Refining a minibinder against Immunity protein 22

A tyrosine on one strand of Immunity protein 22, from Bacillota, offers a binder both an aromatic ring to lean on and a backbone to hydrogen-bond with. The rest of the site mixes further aromatic residues with acidic side chains and loops.

Target sequence: MEKEGAVSLWVGNVQSSEELDRLLTVSYTDEGYFIPSIFAKHFGIRRYDDAVREAEYYEEASNNLNQLLEGFSYDDEIVLRFTALLQEGLTDDFNAVVLLYNFMYTEELLEATIQSNYFRFLGAVEYQ

Starting minibinder, 63 residues: MDIERIVREGLARMKDPTPLQAARFRKRLAEAVAEVERSGFRYGAAQRYFENGRPYFEVYPVR

This is the structural model for those sequences.
Amino acid sequence: MEKEGAVSLWVGNVQSSEELDRLLTVSYTDEGYFIPSIFAKHFGIRRYDDAVREAEYYEEASNNLNQLLEGFSYDDEIVLRFTALLQEGLTDDFNAVVLLYNFMYTEELLEATIQSNYFRFLGAVEYQ
Amino acid sequence: MDIERIVREGLARMKDPTPLQAARFRKRLAEAVAEVERSGFRYGAAQRYFENGRPYFEVYPVR
């Protein structure tokens, strides 16, 4: 659900930067209505502000949350809060990050494989 | 609105953005414009800011 001040975090193992970009691409109908990305559709996300979606692909996978989140909006705040949320940290390495700002993910599906690209929802925190 | 102006003003508002922050901002804006144009529309654009002043943008289809 859209929620000002919240940010939802996914990590993943994806085939390439180009694959990540393709899964996150949005489009519009002939009437100009928003069409969610392939990623969003698989997670049951119907309405979100893609202008405040951030993502990155890393050539080398990492389990270091600080490294994975570096340079994103509110990175100091969200690293601290996701570190507290996860407590045990990440036990697996990931080469992709997807952040959806002003959105709180509340669906039941917490992980998915989308055309051989794996994603896991890690949670949502307040960035403000 | 001029896309280069949105980039220039947004990066200036960041105050000493890292190369990574600048690259991500440019990439997201370019992608948003491409998505609108690829769908068969002209785009409208506006500079937007989070409450703490960190920039983002609004890009939307226009007939």

That tyrosine is target Tyr28. The binder's second helix runs from it across the site to target Glu70, while the binder's strands and loops cover the neighboring surface. All structures and outcomes here come from a structural model, so they are plausible predictions that have not been checked by experiment.

Trial 1. The binder receives Ala22→Gln/Glu51→Pro. Ala22, on the second helix, has no steady partner, and Glu51, in the loop between the strands, grazes target Tyr74 and Gln128. The pair ranks better and becomes the running best. Gln22 stays free and Pro51 makes only light contact, but binder Phe50 now reaches target Ser73, and the backbone of binder Asn52 hydrogen-bonds to target Tyr74. Proline may stiffen the loop in a useful shape, although neither substitution is tested alone.

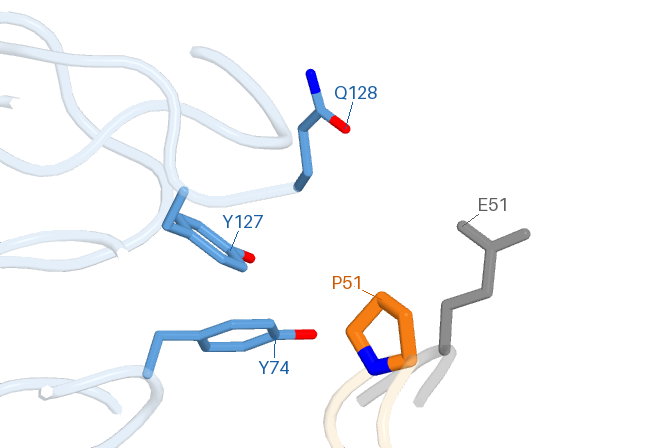
Glu51→Pro near target Tyr74, Tyr127 and Gln128, with the old side chain gray, the new one orange and target residues blue. Here and below, any dashes link polar atoms that lie close in one sampled model; some don't hold up in repeat predictions, and the text doesn't count them.

Trial 2. Glu31→Asp/Asn52→Tyr alters a helix glutamate that forms a salt bridge with target Arg53, close to target Asp21, and the loop asparagine resting on target Tyr74. Computed binding goes down, and the pair is dropped. The shorter Asp31 loses the bridge yet stays near the like charge, while Tyr52 trades Tyr74 for target Gln128. Either loss could account for the result.

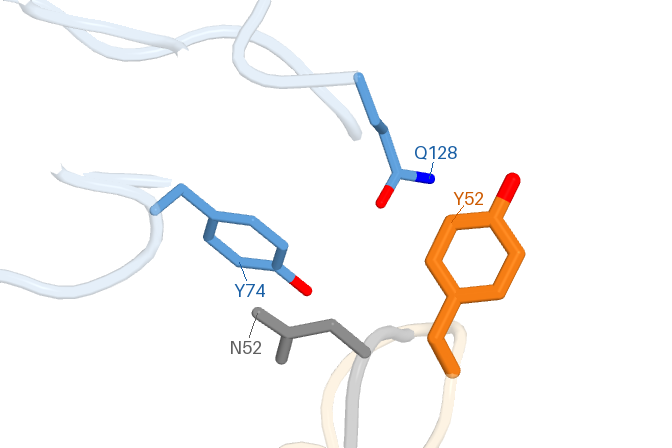
Asn52→Tyr with target Tyr74 and Gln128.

Trial 3. Phe50→Leu replaces a first-strand ring nestled among target Val52, Ser73, Tyr74, Tyr101 and Tyr127. The predicted loss is large, so Phe50 stays. The model cannot place the variant with confidence. Leucine is still hydrophobic, which suggests that this tyrosine-rich patch needs the size or flat face of a ring.

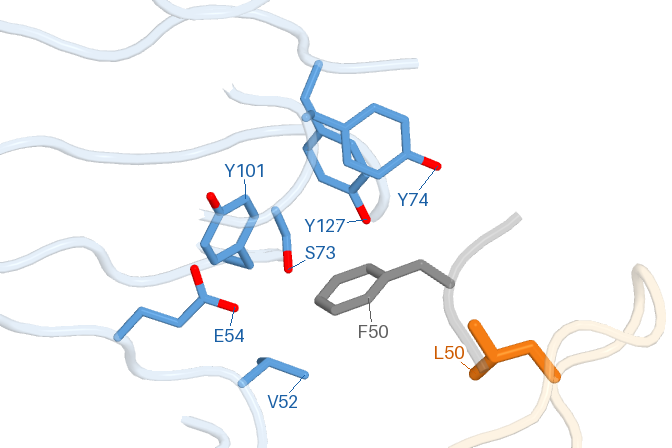
Phe50→Leu overlaid on the earlier pose, among target Val52, Tyr74, Tyr101 and Tyr127.

Trial 4. Arg24→Asp/Glu35→His/Phe50→Met/Tyr56→Met changes that ring and three other positions. On the helix, Arg24 pairs with target Glu56 and hydrogen-bonds to target Tyr58 and the Glu70 backbone, while Glu35 lies against target Thr25 and Val26. Tyr56, on the second strand, covers target Ala51 and Val52. The variant ranks far worse and is discarded. No reliable pose emerges; aspartate facing target Glu56 may be repelled, but the causes cannot be separated.

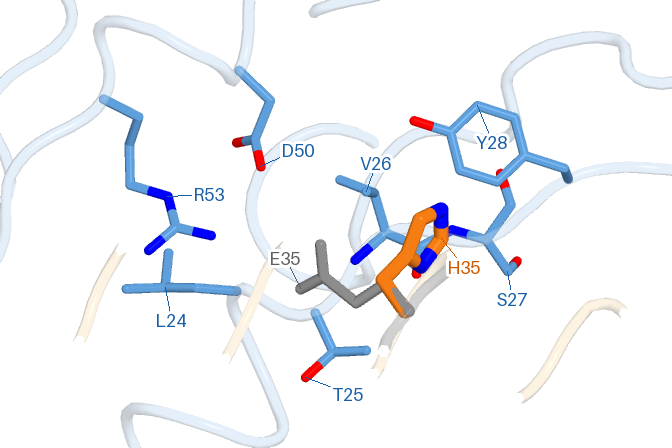
Glu35→His overlaid on the earlier pose, near target Thr25, Val26 and Asp50.

Trial 5. In Leu20→Lys/Phe50→Asp, charges replace a helix leucine touching target Glu70 and the ring in the tyrosine patch. Predicted affinity is far lower, and neither is kept. The binder's placement is uncertain. Burying a carboxylate is generally costly, and trial 3 makes position 50 the likelier cause.

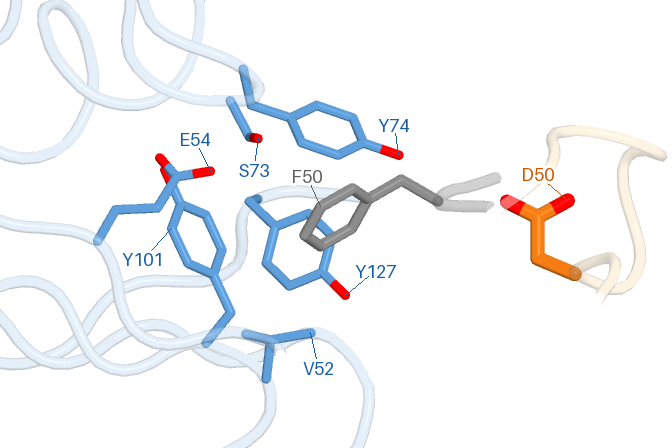
Phe50→Asp overlaid on the earlier pose, with target Val52, Glu54, Tyr74 and Tyr127.

Trial 6. Asn52→Trp/Tyr56→Ile enlarges the loop residue on target Tyr74 and removes the ring over target Ala51 and Val52. This is predicted to be strongly deleterious, leaving the running best unchanged. Without a dependable pose, crowding by tryptophan and poorer coverage by isoleucine remain conjectures.

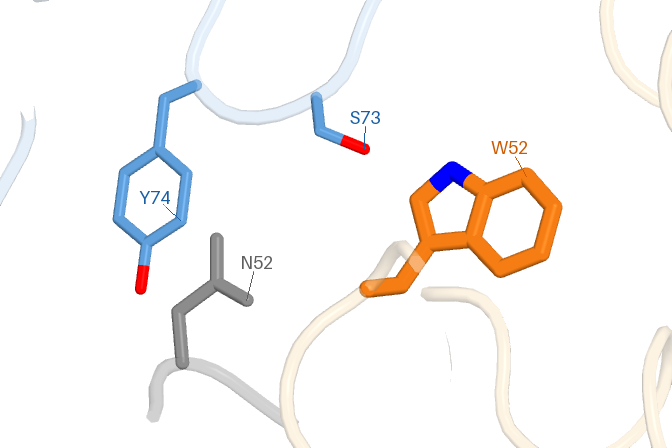
Asn52→Trp overlaid on the earlier pose, beside target Ser73 and Tyr74.

Trial 7. Ser39→Met/Phe57→Val/Pro61→Lys centers on target Tyr28, which both helix Ser39 and strand Pro61 touch, the serine also hydrogen-bonding to its backbone. Binder Phe57 only brushes target Ala51. Computed binding goes down sharply, and the set is rejected. The new contacts cannot be read reliably, but methionine lacks serine's hydroxyl and lysine lacks proline's compact ring, so the fit around Tyr28 may suffer.

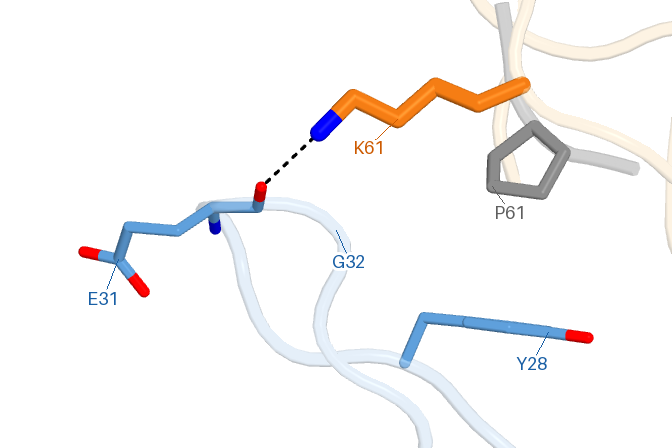
Pro61→Lys with target Tyr28, Glu31 and Gly32.

Trial 8. Asn52→Asp/Pro61→Leu changes the residues lying against target Tyr74 and Tyr28, respectively. A large predicted loss rules the pair out. The model settles on no trustworthy arrangement. Added negative charge may suit this acidic target poorly, or leucine may fit less well than proline.

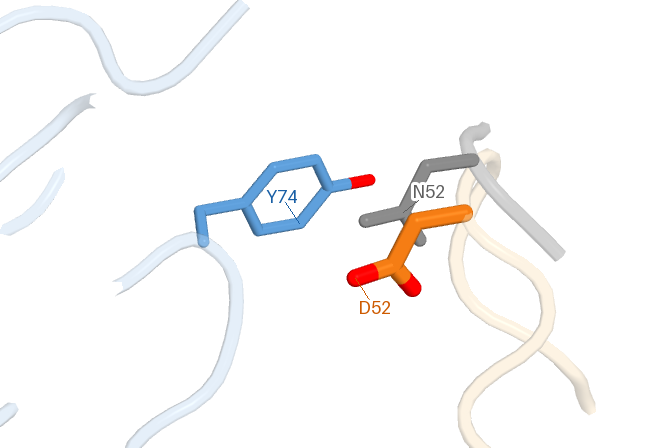
Asn52→Asp beside target Tyr74.

Trial 9. Phe50→Val puts a small branched side chain where the ring meets target Val52 and the tyrosines. It ranks far worse and is not kept. As with leucine, there is no convincing pose, strengthening the inference that hydrophobicity alone is insufficient here.

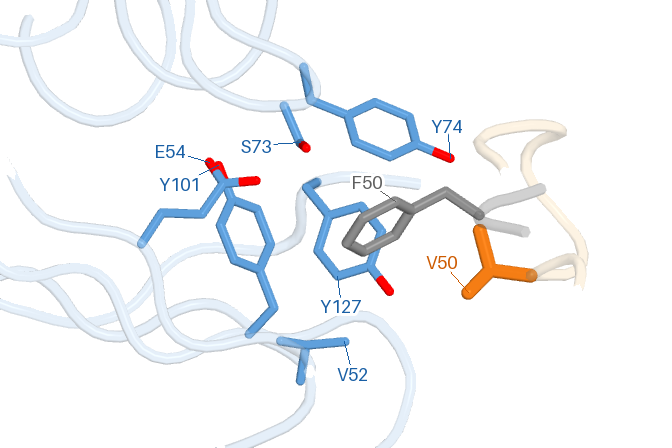
Phe50→Val overlaid on the earlier pose, among target Val52, Tyr74, Tyr101 and Tyr127.

Trial 10. Arg24→Met/Glu35→Asp/Phe41→Thr/Pro61→Lys spans the interface. Arg24 pairs with target Glu56, Glu35 meets target Val26, loop residue Phe41 rests on target Asp30 and Gly32, and Pro61 on target Tyr28. Predicted affinity is much lower, so the running best stands. The complex is too uncertain to interpret. Methionine cannot supply arginine's salt bridge, though the other substitutions may also contribute.

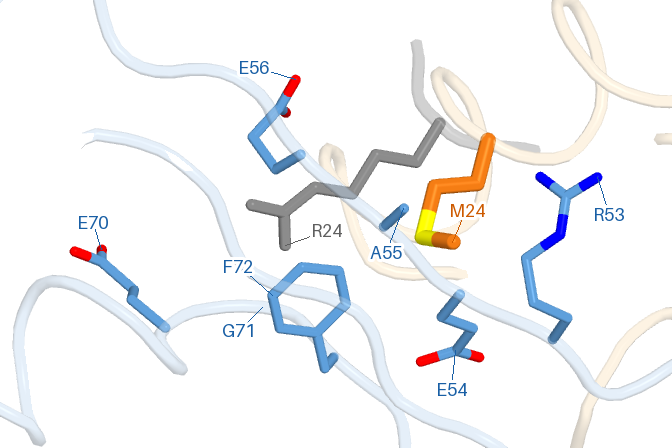
Arg24→Met overlaid on the earlier pose, near target Glu56, Glu70 and Phe72.

Trial 11. Glu35→Asp alone shortens the side chain that lies against target Thr25 and hydrogen-bonds to the target's Val26 backbone. The result is a predicted gain, and Asp35 is carried forward. Its contacts are the same, including the nearby like charge of target Asp50, so they do not explain the improvement. A rejected combination, as in trial 10, can evidently contain a useful substitution.

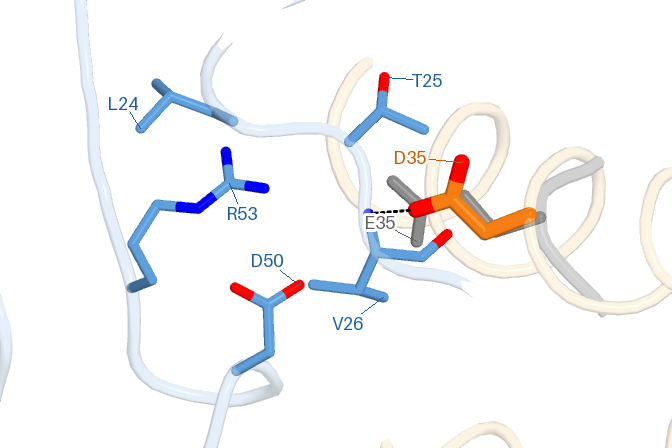
Glu35→Asp with target Thr25, Val26 and Asp50.

Trial 12. Ile6→Met/Leu20→Lys changes a first-helix residue with no steady partner and the leucine against target Glu70. Computed binding goes up, and both join the running best. Met6 stays off the target, while Lys20 forms a salt bridge with target Glu56. Binder Gln21 and Arg24 gain hydrogen bonds to the backbone of target Gly71, and binder Asn52 to that of target Ser73. A positive charge plausibly suits this acidic corner, which also points to Asp50 as the binder's problem in trial 5.

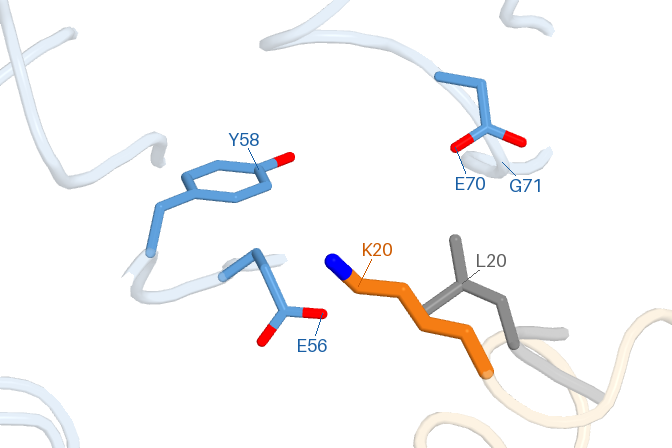
Leu20→Lys with target Glu56, Tyr58, Glu70 and Gly71.

Trial 13. Phe41→His swaps the ring on target Asp30 and Gly32 for a smaller, more polar one. The substitution is predicted to be strongly deleterious and is set aside. His41 finds no steady partner, and the pose shifts. Despite some new contacts, the binder loses its hydrogen bonds to target Gly71 and the salt bridge from its Lys27 to target Asp21. Contact at position 41 may help hold the whole binder in register.

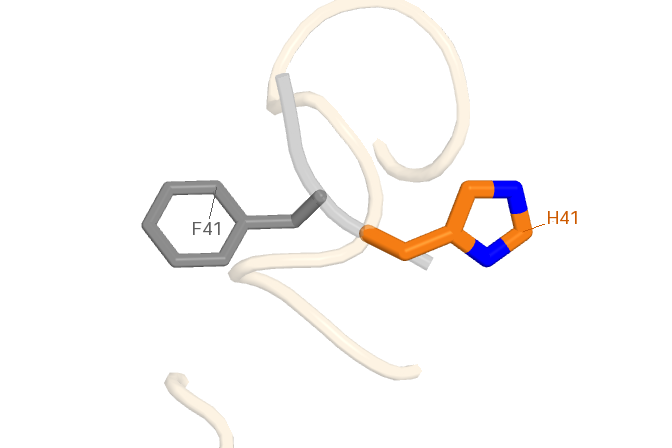
Phe41→His with the old binder overlaid on the new pose and no target residue near enough to draw.

Trial 14. Arg5→Glu/Glu31→Gln/Tyr43→Pro/Arg54→Asp includes two positions, 5 and 43, without steady target contact. Glu31 sits near target Asp21 and Arg53, and strand residue Arg54 touches target Ser73 and hydrogen-bonds to the target's Phe72 backbone. The set ranks better and is adopted whole. Gln31 hydrogen-bonds to target Asp21, and binder Lys27 to target Ser17. Asp54 only skims the surface, and binder Asn52 loses its bond to target Ser73. Relieving repulsion at position 31 may outweigh the lost contacts, but that substitution is not isolated.

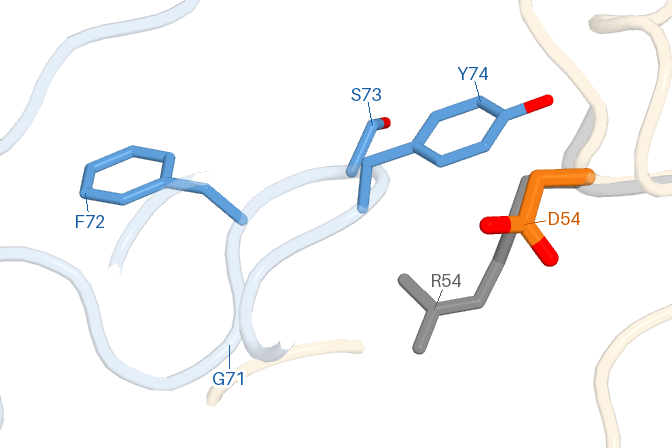
Arg54→Asp with target Phe72, Ser73 and Tyr74.

Trial 15. Next comes Lys20→Glu/Arg28→Lys/Val59→Met. Lys20 by now only grazes target Glu56, Tyr58 and Glu70, as strand residue Val59 does target Tyr28. Helix residue Arg28 pairs with target Asp50 and hydrogen-bonds to the target backbone at Asp50 and Arg53. The set is predicted to be about neutral and is not retained. Glu20 has no steady partner and Met59 remains marginal, while Lys28 loses the salt bridge but keeps the backbone bonds and adds another to target Ala51. Small gains and losses may cancel.

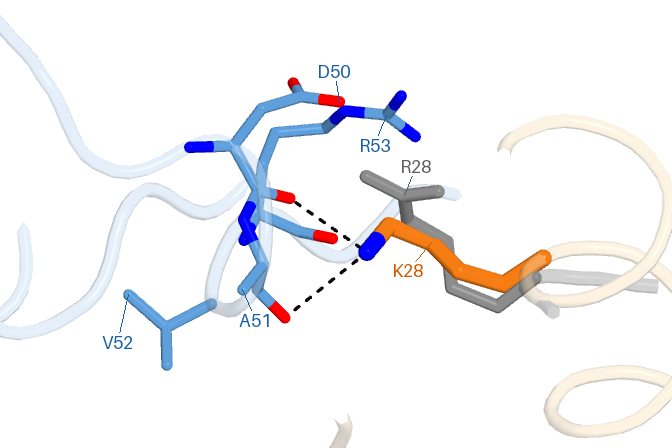
Arg28→Lys with target Asp50, Ala51, Val52 and Arg53.

Trial 16. Ala23→Arg/Phe41→His/Phe57→Trp changes a helix alanine with no steady partner, the loop ring now on target Tyr28, Asp30 and Gly32, and a strand ring brushing target Ala51. Predicted affinity is higher, and all three are kept. Arg23 forms a salt bridge with target Glu56, and binder Lys20 with target Glu70, although the hydrogen bonds to target Gly71 go. Trp57 remains peripheral. His41 now touches target Asp30 and hydrogen-bonds to the target's Thr29 backbone. Given trial 13, its companions probably support a pose in which histidine can engage.

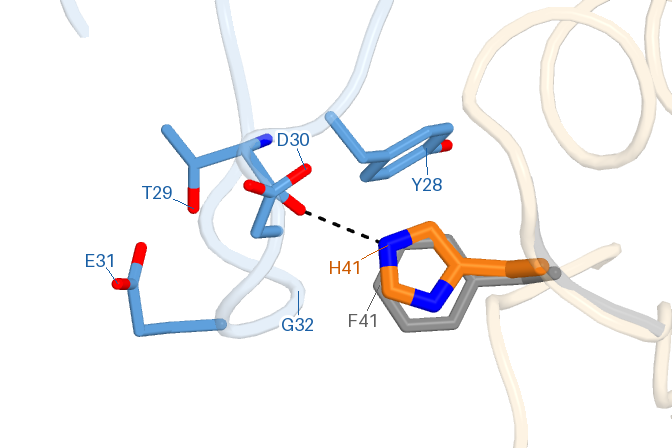
Phe41→His with target Tyr28, Thr29, Asp30 and Gly32.

The design from trial 16 is the overall best, ranking far better than the start, with a confidently predicted interface. It combines the substitutions of trials 1, 11, 12, 14 and 16.

Final sequence: MDIEEMVREGLARMKDPTPKQQRRFRKRLAQAVADVERSGHRPGAAQRYFPNGDPYWEVYPVR

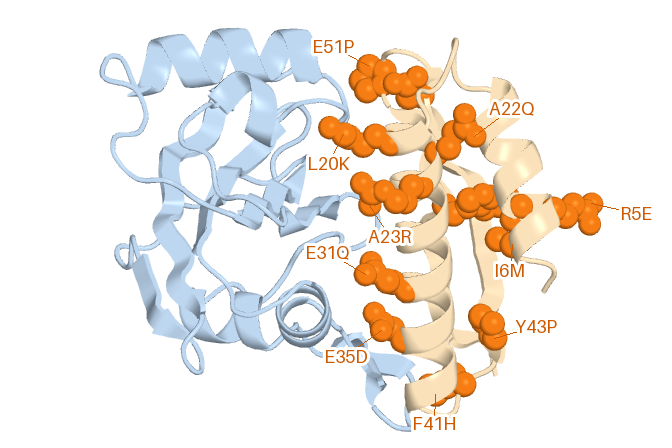
The final complex, with the target pale blue, the binder pale orange and side chains that differ from the start as orange spheres.

Against this target, the predictions favor phenylalanine at binder position 50, filling the tyrosine patch, flanked by Pro51, Asn52 and Tyr56. Along the second helix, they favor positive side chains at 20, 23, 24, 27 and 28, facing target Glu70, Glu56, Asp21 and Asp50, though this rests on contacts and combined substitutions, and 20 and 28 appear to allow some variation. Farther along, the preferred design has neutral Gln31 beside target Asp21, short Asp35 at the target's Val26 backbone, and binder Val36, Ser39 and Pro61 around target Tyr28. Position 41 seems to need a ring that stays in contact, with histidine serving only in a supporting context. The predictions argue most clearly against smaller aliphatic residues at 50 and, less directly, against replacing binder Arg24, Asn52, Tyr56 or Pro61.